# A nanobody against a BrnT family toxin

The site on this BrnT family toxin from Acidobacteriota posed a problem of mixed chemistry: nonpolar side chains on its strands lay among charged groups, and a binder had to cover the former while accommodating the latter. All structures and binding effects described here were computed from models rather than measured.

Target sequence: MRFNYDKAKSERLRKKRGVGFEEVRELFYGPYYLDQILDEPEQWVAIGWVGAQLYSVVYEERTDENGLYYHLVTLWKATKAERLKYEEHS

Starting nanobody: QLQLVESGGGLVQAGGSMRLSCAASGSISNNAMGWHRQAPGKQRELVAAIDLGEIYYDDSVKGRFTISRDNTKNTVYLQMNSLKVEDTAVYYCAREYSISVGDAAYWGQGTQVTVSS

Folding the sequences together gives this model.
Amino acid sequence: MRFNYDKAKSERLRKKRGVGFEEVRELFYGPYYLDQILDEPEQWVAIGWVGAQLYSVVYEERTDENGLYYHLVTLWKATKAERLKYEEHS
Amino acid sequence: QLQLVESGGGLVQAGGSMRLSCAASGSISNNAMGWHRQAPGKQRELVAAIDLGEIYYDDSVKGRFTISRDNTKNTVYLQMNSLKVEDTAVYYCAREYSISVGDAAYWGQGTQVTVSS
């Protein structure tokens, strides 16, 4: 899977929330809970592991000349409610 | 695209009350909604949020502010009581990505609240 994102935002997120977009890509290669969080633009939230910590990441599906890629929008450490969703559907 | 329009701001004396309203252009019934504020020279901060009966308040407003919503009118409210000068800010309605995280997908234009001593 190809990914794209704002590198400056990734650095701010890493400082504030523990990981940036580079690290959160790991989430997509393991088991994750997926839900559609917005209709317009269409955005998805994925909840899964990055190392030993559960994270939520918002992304958009986008297409260019080389096909589909994920644009990573934002991330945070999974809240209690999001952890319960992950556990309930895993 | 969801549009959010705030109203109800203005000037109020310390100790007073004010109710903010946020009209959404579409359904908000399955969405986390919230109020943020930005005081002069400060970063925008989450004040209160509501999602499916869960409610979050920042410690600085707990007991004084009440968030509520009317899904039939697609409207979110912030009732602000016992207002302090420190509550002076531009208040923004938002569609939250998640309750209590302070990161939002859609923002309103803001309404000014000024609390005078």
């Amino acid at each position: 899977m190809r990914f794209n994102y704002d590198k400056a935002k990734s650095e701010r997120l890493r400082k504030k929330r523990g990981v940036g977009f580079e690290e959160v890509r790991e989430l997509f290669y393991g088991p994750y809970y997926l839900d559609q969080i917005l209709d317009e633009p269409e955005q998805w939230v994925a909840i899964g592991w990055v190392g030993a910590q559960l994270y939520s990441v918002v992304y958009e599906e986008r297409t260019d000349e080389n096909g589909l890629y994920y644009h990573l929008v934002t991330l945070w450490k999974a809240t209690k409610a999001e952890r319960l969703k992950y556990e309930e559907h895993s | 695209q969801l549009q959010l329009v705030e109203s109800g701001g203005g000037l109020v004396q310390a100790g007073g009350s004010m109710r903010l309203s946020c009209a959404a252009s579409g359904s908000i019934s399955n969405n986390a909604m919230g109020w943020h504020r930005q005081a002069p020279g400060k970063q925008r901060e989450l004040v209160a949020a509501i999602d499916l009966g869960e409610i979050y308040y920042d410690d600085s407003v707990k007991g004084r502010f009440t968030i509520s919503r009317d899904n039939t009118k697609n409207t979110v409210y912030l009732q602000m009581n016992s207002l302090k000068v420190e509550d002076t800010a531009v208040y923004y309605c938002a569609r939250e990505y998640s309750i209590s995280v302070g990161d939002a997908a859609y923002w309103g234009q803001g309404t000014q609240v000024t609390v005078s001593s």

Numbering is sequential along each chain, not by an antibody scheme. Each variant was made from the incumbent, the best design so far, and compared with it.

## CDR3 at the target's strands

D103L removed a CDR3 aspartate that formed a salt bridge with target R17 and both touched and hydrogen-bonded to target T74. The predicted effect was negative. No reliable pose emerged, but leucine could have supplied neither polar interaction, which may explain the loss.

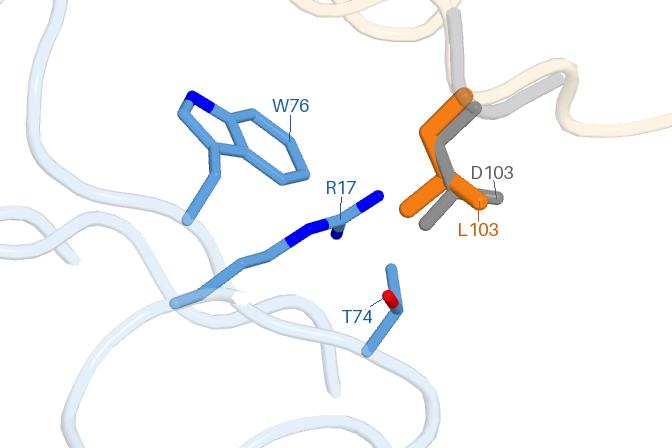
D103L is overlaid on the earlier pose near target R17, T74 and W76, with the old side chain gray, the new one orange and target residues blue. Throughout, dashed lines are the polar contacts of just the one model drawn; some don't hold up in repeat predictions, and the text doesn't count them.

Y97T replaced a CDR3 tyrosine that lay against target I37, Q43, V58, T74 and W76 and hydrogen-bonded to Q43. The calculation strongly disfavored it. The variant could not be placed with confidence; threonine was probably too short to span this largely nonpolar patch.

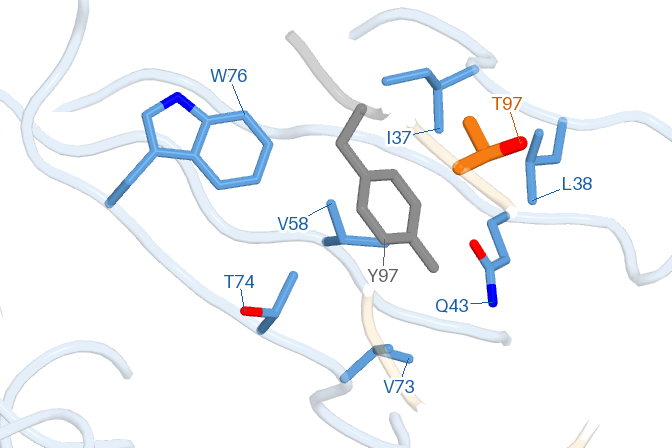
Y97T is overlaid on the earlier pose among target I37, Q43, V58, T74 and W76.

## CDR1 outside the contact area

N31I changed a CDR1 asparagine that had no persistent contact with the target. It was predicted to improve binding and was carried forward. Isoleucine made no steady contact either, and binder Y106 lost its hydrogen bond to the backbone of target E40, so the contacts did not explain the gain.

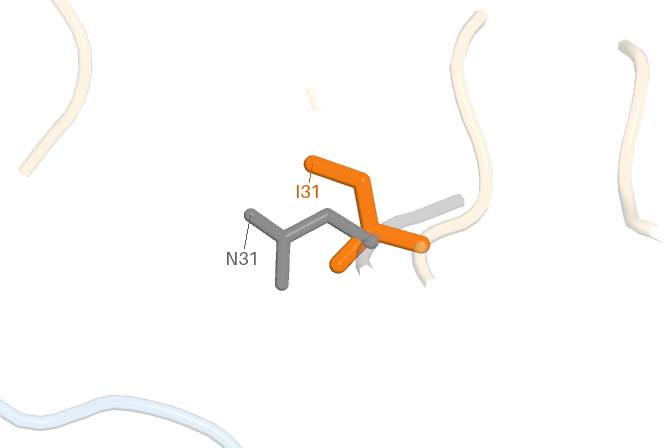
N31I is shown with no target residue near enough to draw.

## The charged residues of CDR3

R95W exchanged an arginine that hydrogen-bonded to the backbone of target I37 and rested on target L38. The predicted effect was strongly negative. No dependable pose was found; the rigid indole presumably could not reproduce the reach and hydrogen bonding of arginine.

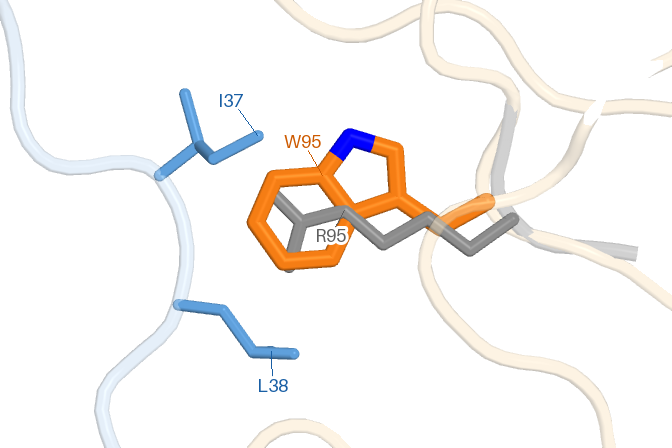
R95W is shown beside target I37 and L38.

D103Q put a neutral amide in place of the carboxylate that engaged target R17 and T74. It was predicted to impair binding severely. The nanobody adopted a different pose, with the glutamine against target L38. Together with D103L, this suggested that the incumbent's pose relied on the negative charge.

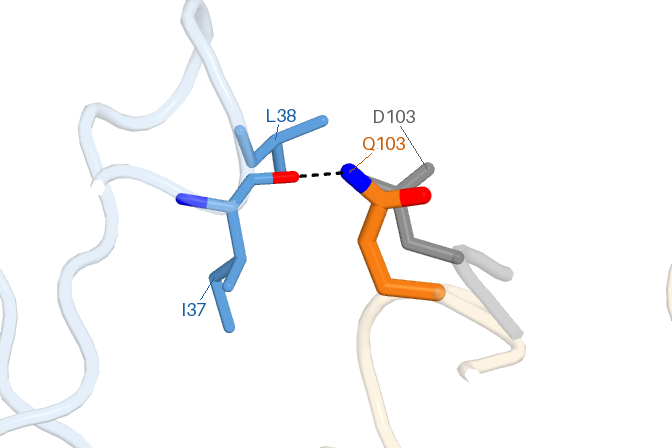
D103Q is shown near target I37 and L38, with the old binder overlaid on the new pose.

## Around target W76, T79 and the adjoining helix

S100A removed the hydroxyl from a CDR3 serine with no lasting target contact. The calculation strongly favored this variant, which became the incumbent. Alanine only grazed target W76 and T79, but the pose shifted. The backbone of binder N30 gained a hydrogen bond to target K85, and binder D51 settled against target A81, close to the like charge of E82. Binder R95 lost its hydrogen bond to target I37, Y97 its contact with target T74, and D103 its salt bridge to target R17. A small nonpolar group may have let the nanobody lean toward the helix.

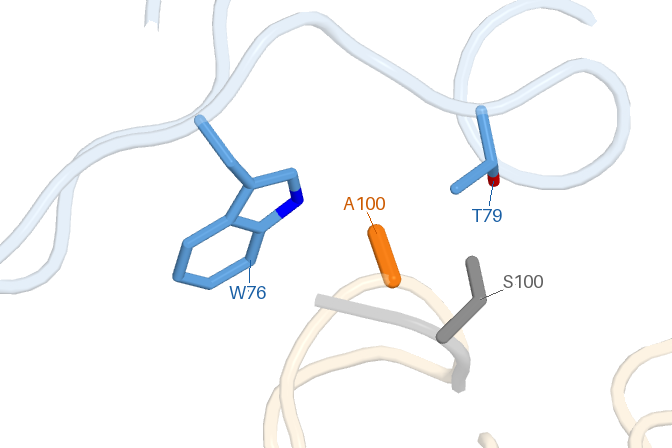
S100A is shown beside target W76 and T79.

D51R reversed the charge of the CDR2 aspartate that touched target A81 and paired with K85 while lying near E82. The predicted effect was large and negative. Arginine merely brushed target T79 in a shifted pose, and binder L52 lost contact with target A81 and L84, although binder D103 regained target R17. The salt bridge to K85 apparently mattered more than relief of any repulsion from E82.

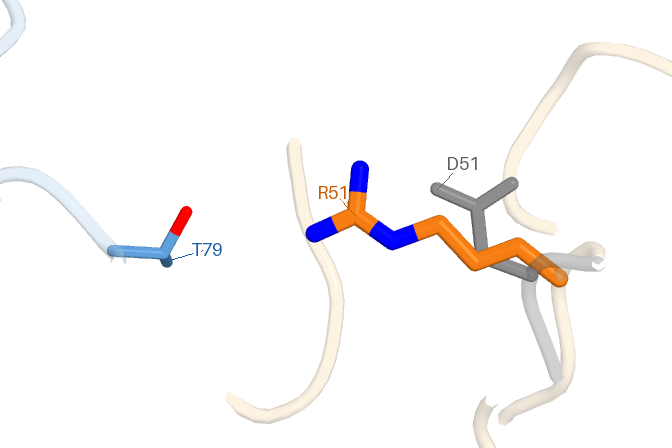
D51R is shown near target T79, with the old binder overlaid on the new pose.

## Along the CDR3 loop

Y97D substituted a carboxylate for the ring that covered target I37, V58 and W76 and both touched and hydrogen-bonded to Q43. It was heavily disfavored by the calculation. As with threonine, no trustworthy pose resulted. Lost aromatic packing was the likely common cause, perhaps compounded here by the cost of burying a charge.

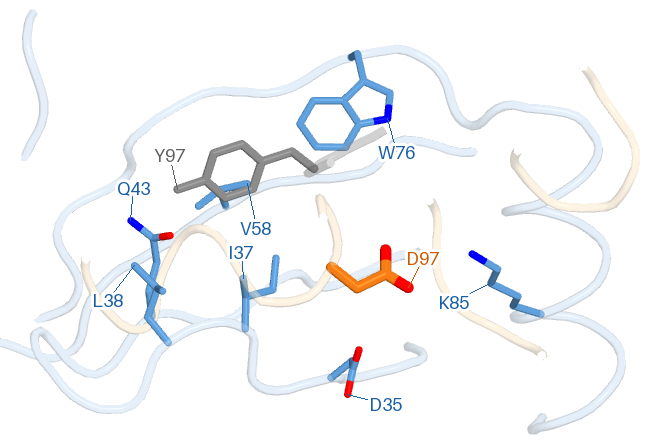
Y97D is overlaid on the earlier pose among target I37, Q43, V58 and W76.

A100N enlarged the binder alanine that lightly touched target W76 and T79. Predicted binding was greatly impaired. Asparagine kept only a glancing contact with T79, while binder E54 lost its hydrogen bond to that residue and its packing against target K80. The larger, polar group may have disturbed the seating of CDR2.

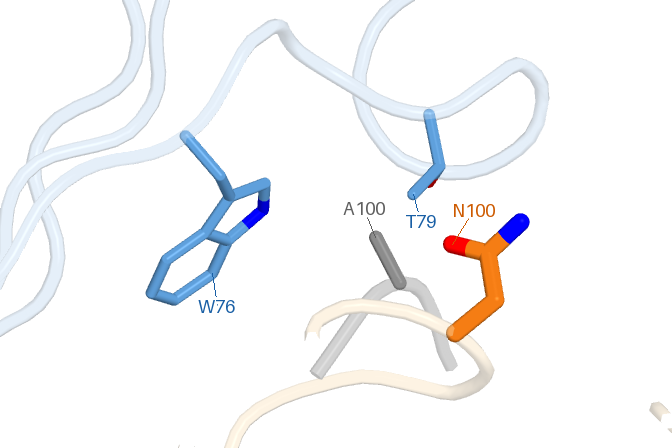
A100N is shown beside target W76 and T79.

R95F removed the binder arginine, which by then formed a salt bridge with target D35 and lay against I37. The calculation strongly disfavored the mutation. The pose was uncertain, but phenylalanine offered neither charge nor hydrogen bonds, and nonpolar surface alone seemed a poor substitute.

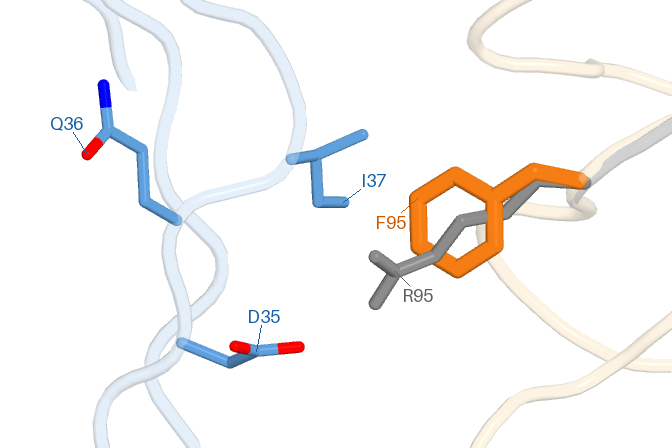
R95F is overlaid on the earlier pose near target D35, Q36 and I37.

A100Y placed an aromatic ring where alanine had skimmed target W76 and T79. The predicted effect was strongly negative. Tyrosine packed against T79, but the pose shifted, restoring several early CDR3 contacts while separating binder N30 from target K85 and binder D51 from target A81. With serine and asparagine also inferior, the position appeared to suit a side chain both small and nonpolar.

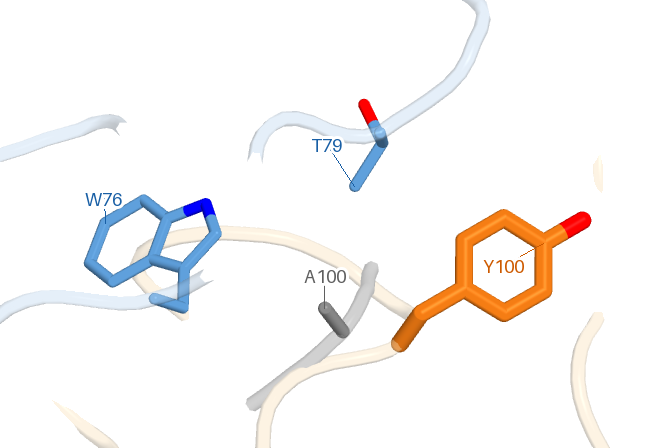
A100Y is shown with target W76 and T79.

A105R introduced a long cation at a CDR3 alanine in slight contact with target I37 and L38. It was predicted to impair binding sharply. No reliable placement was obtained; arginine was plausibly too bulky or too polar for these aliphatic neighbors.

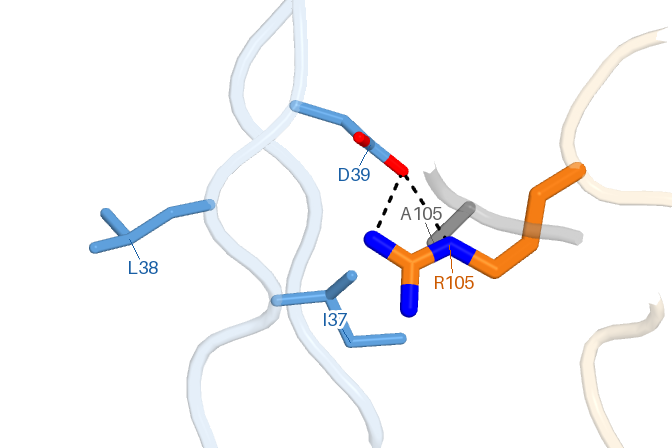
A105R is shown near target I37, L38 and D39.

## Contacts around target K85 and D35

N30L altered a CDR1 residue that reached target K85 through a backbone hydrogen bond. The predicted effect was positive, and the variant became the incumbent. Leucine kept that bond and added packing against target H89, while binder Q1 gained contact with target L38. The extra nonpolar contact on the helix probably contributed.

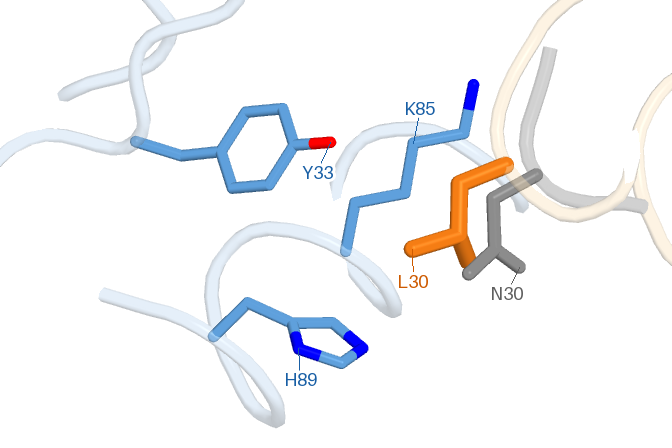
N30L is shown with target Y33, K85 and H89.

D51Q neutralized the binder aspartate that sat against target A81, near E82, and paired with K85. The calculation disfavored it by a wide margin. Glutamine found no steady partner, and in the shifted pose binder L30 lost its bond to target K85 as binder D103 returned to target R17 and T74. Like D51R, it pointed to the salt bridge as an anchor on the helix.

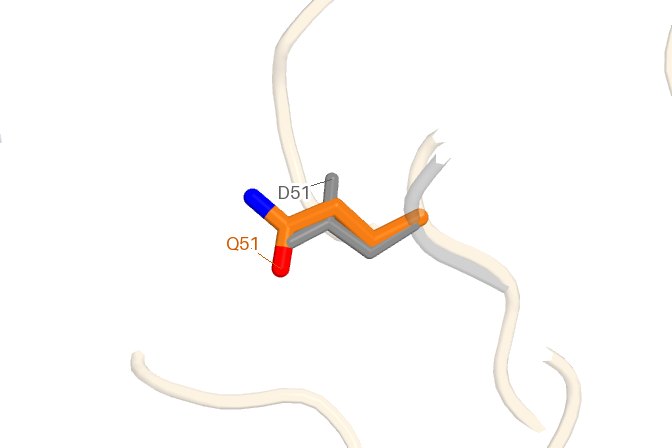
D51Q is shown with the old binder overlaid on the new pose and no target residue near enough to draw.

R95T shortened the binder residue that paired with target D35, hydrogen-bonded to the Q36 backbone and touched I37. Predicted binding was severely impaired. The pose could not be established. Since two aromatic residues and a small polar one had all fared poorly, arginine's combination of length, charge and hydrogen-bond donors was probably what counted.

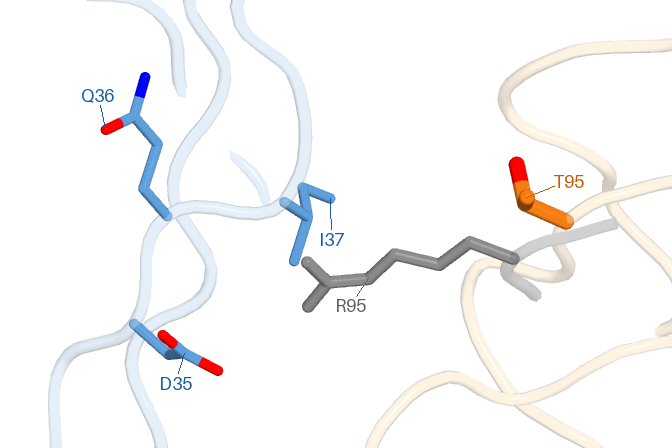
R95T is shown beside target D35, Q36 and I37.

L30S replaced the binder leucine that lay on target H89 and bonded through its backbone to K85. This variant was strongly disfavored by the calculation. Serine held no steady contact, the pose shifted, and binder D51 left target A81. Side-chain bulk may have helped position the backbone, since asparagine and leucine had both supported the bond to K85.

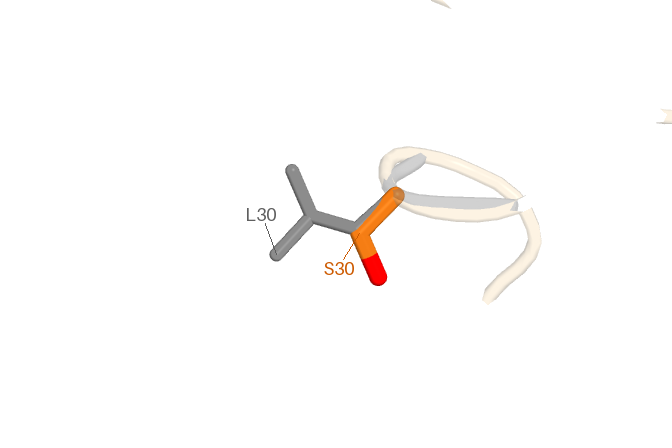
L30S is shown with the old binder overlaid on the new pose and no target residue within drawing range.

## The assembled interface

The best design overall was N30L/N31I/S100A, which had a confidently modelled interface and was strongly favored over the start by the calculation.

Final sequence: QLQLVESGGGLVQAGGSMRLSCAASGSISLIAMGWHRQAPGKQRELVAAIDLGEIYYDDSVKGRFTISRDNTKNTVYLQMNSLKVEDTAVYYCAREYSIAVGDAAYWGQGTQVTVSS

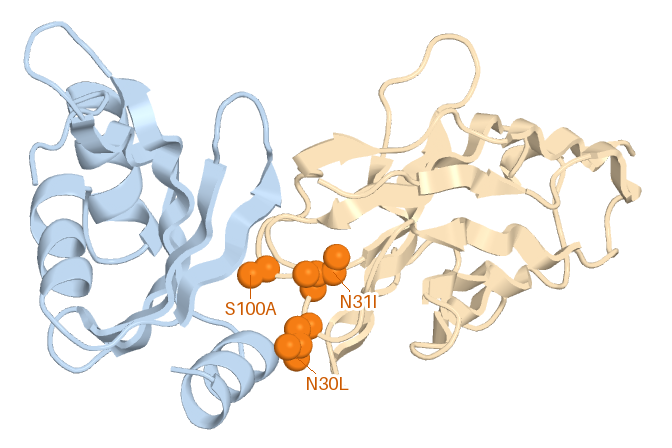
The final complex is shown with the target pale blue, the binder pale orange and the side chains of N30L/N31I/S100A as orange spheres.

The predictions favored a binder that engaged both the target's strands and the helix bearing K85. On the strands, they favored a large aromatic residue at binder position 97, covering target I37, V58 and W76 and hydrogen-bonding to Q43, and an arginine at 95 facing target D35. On the helix, they favored aspartate at binder position 51 for target K85 and leucine at 30 for target H89, with binder L52 and E54 adding contacts that were not tested by mutation. Alanine was preferred at binder position 100, as was isoleucine at 31, the latter for no evident reason.

The changes to avoid in the binder, by these predictions, were loss of the ring at 97, loss of the charge at 51 or 95, polar or bulky groups at 100, arginine at 105 and serine at 30. Replacing binder D103 was also disfavored, though it was tested only before the pose shifted.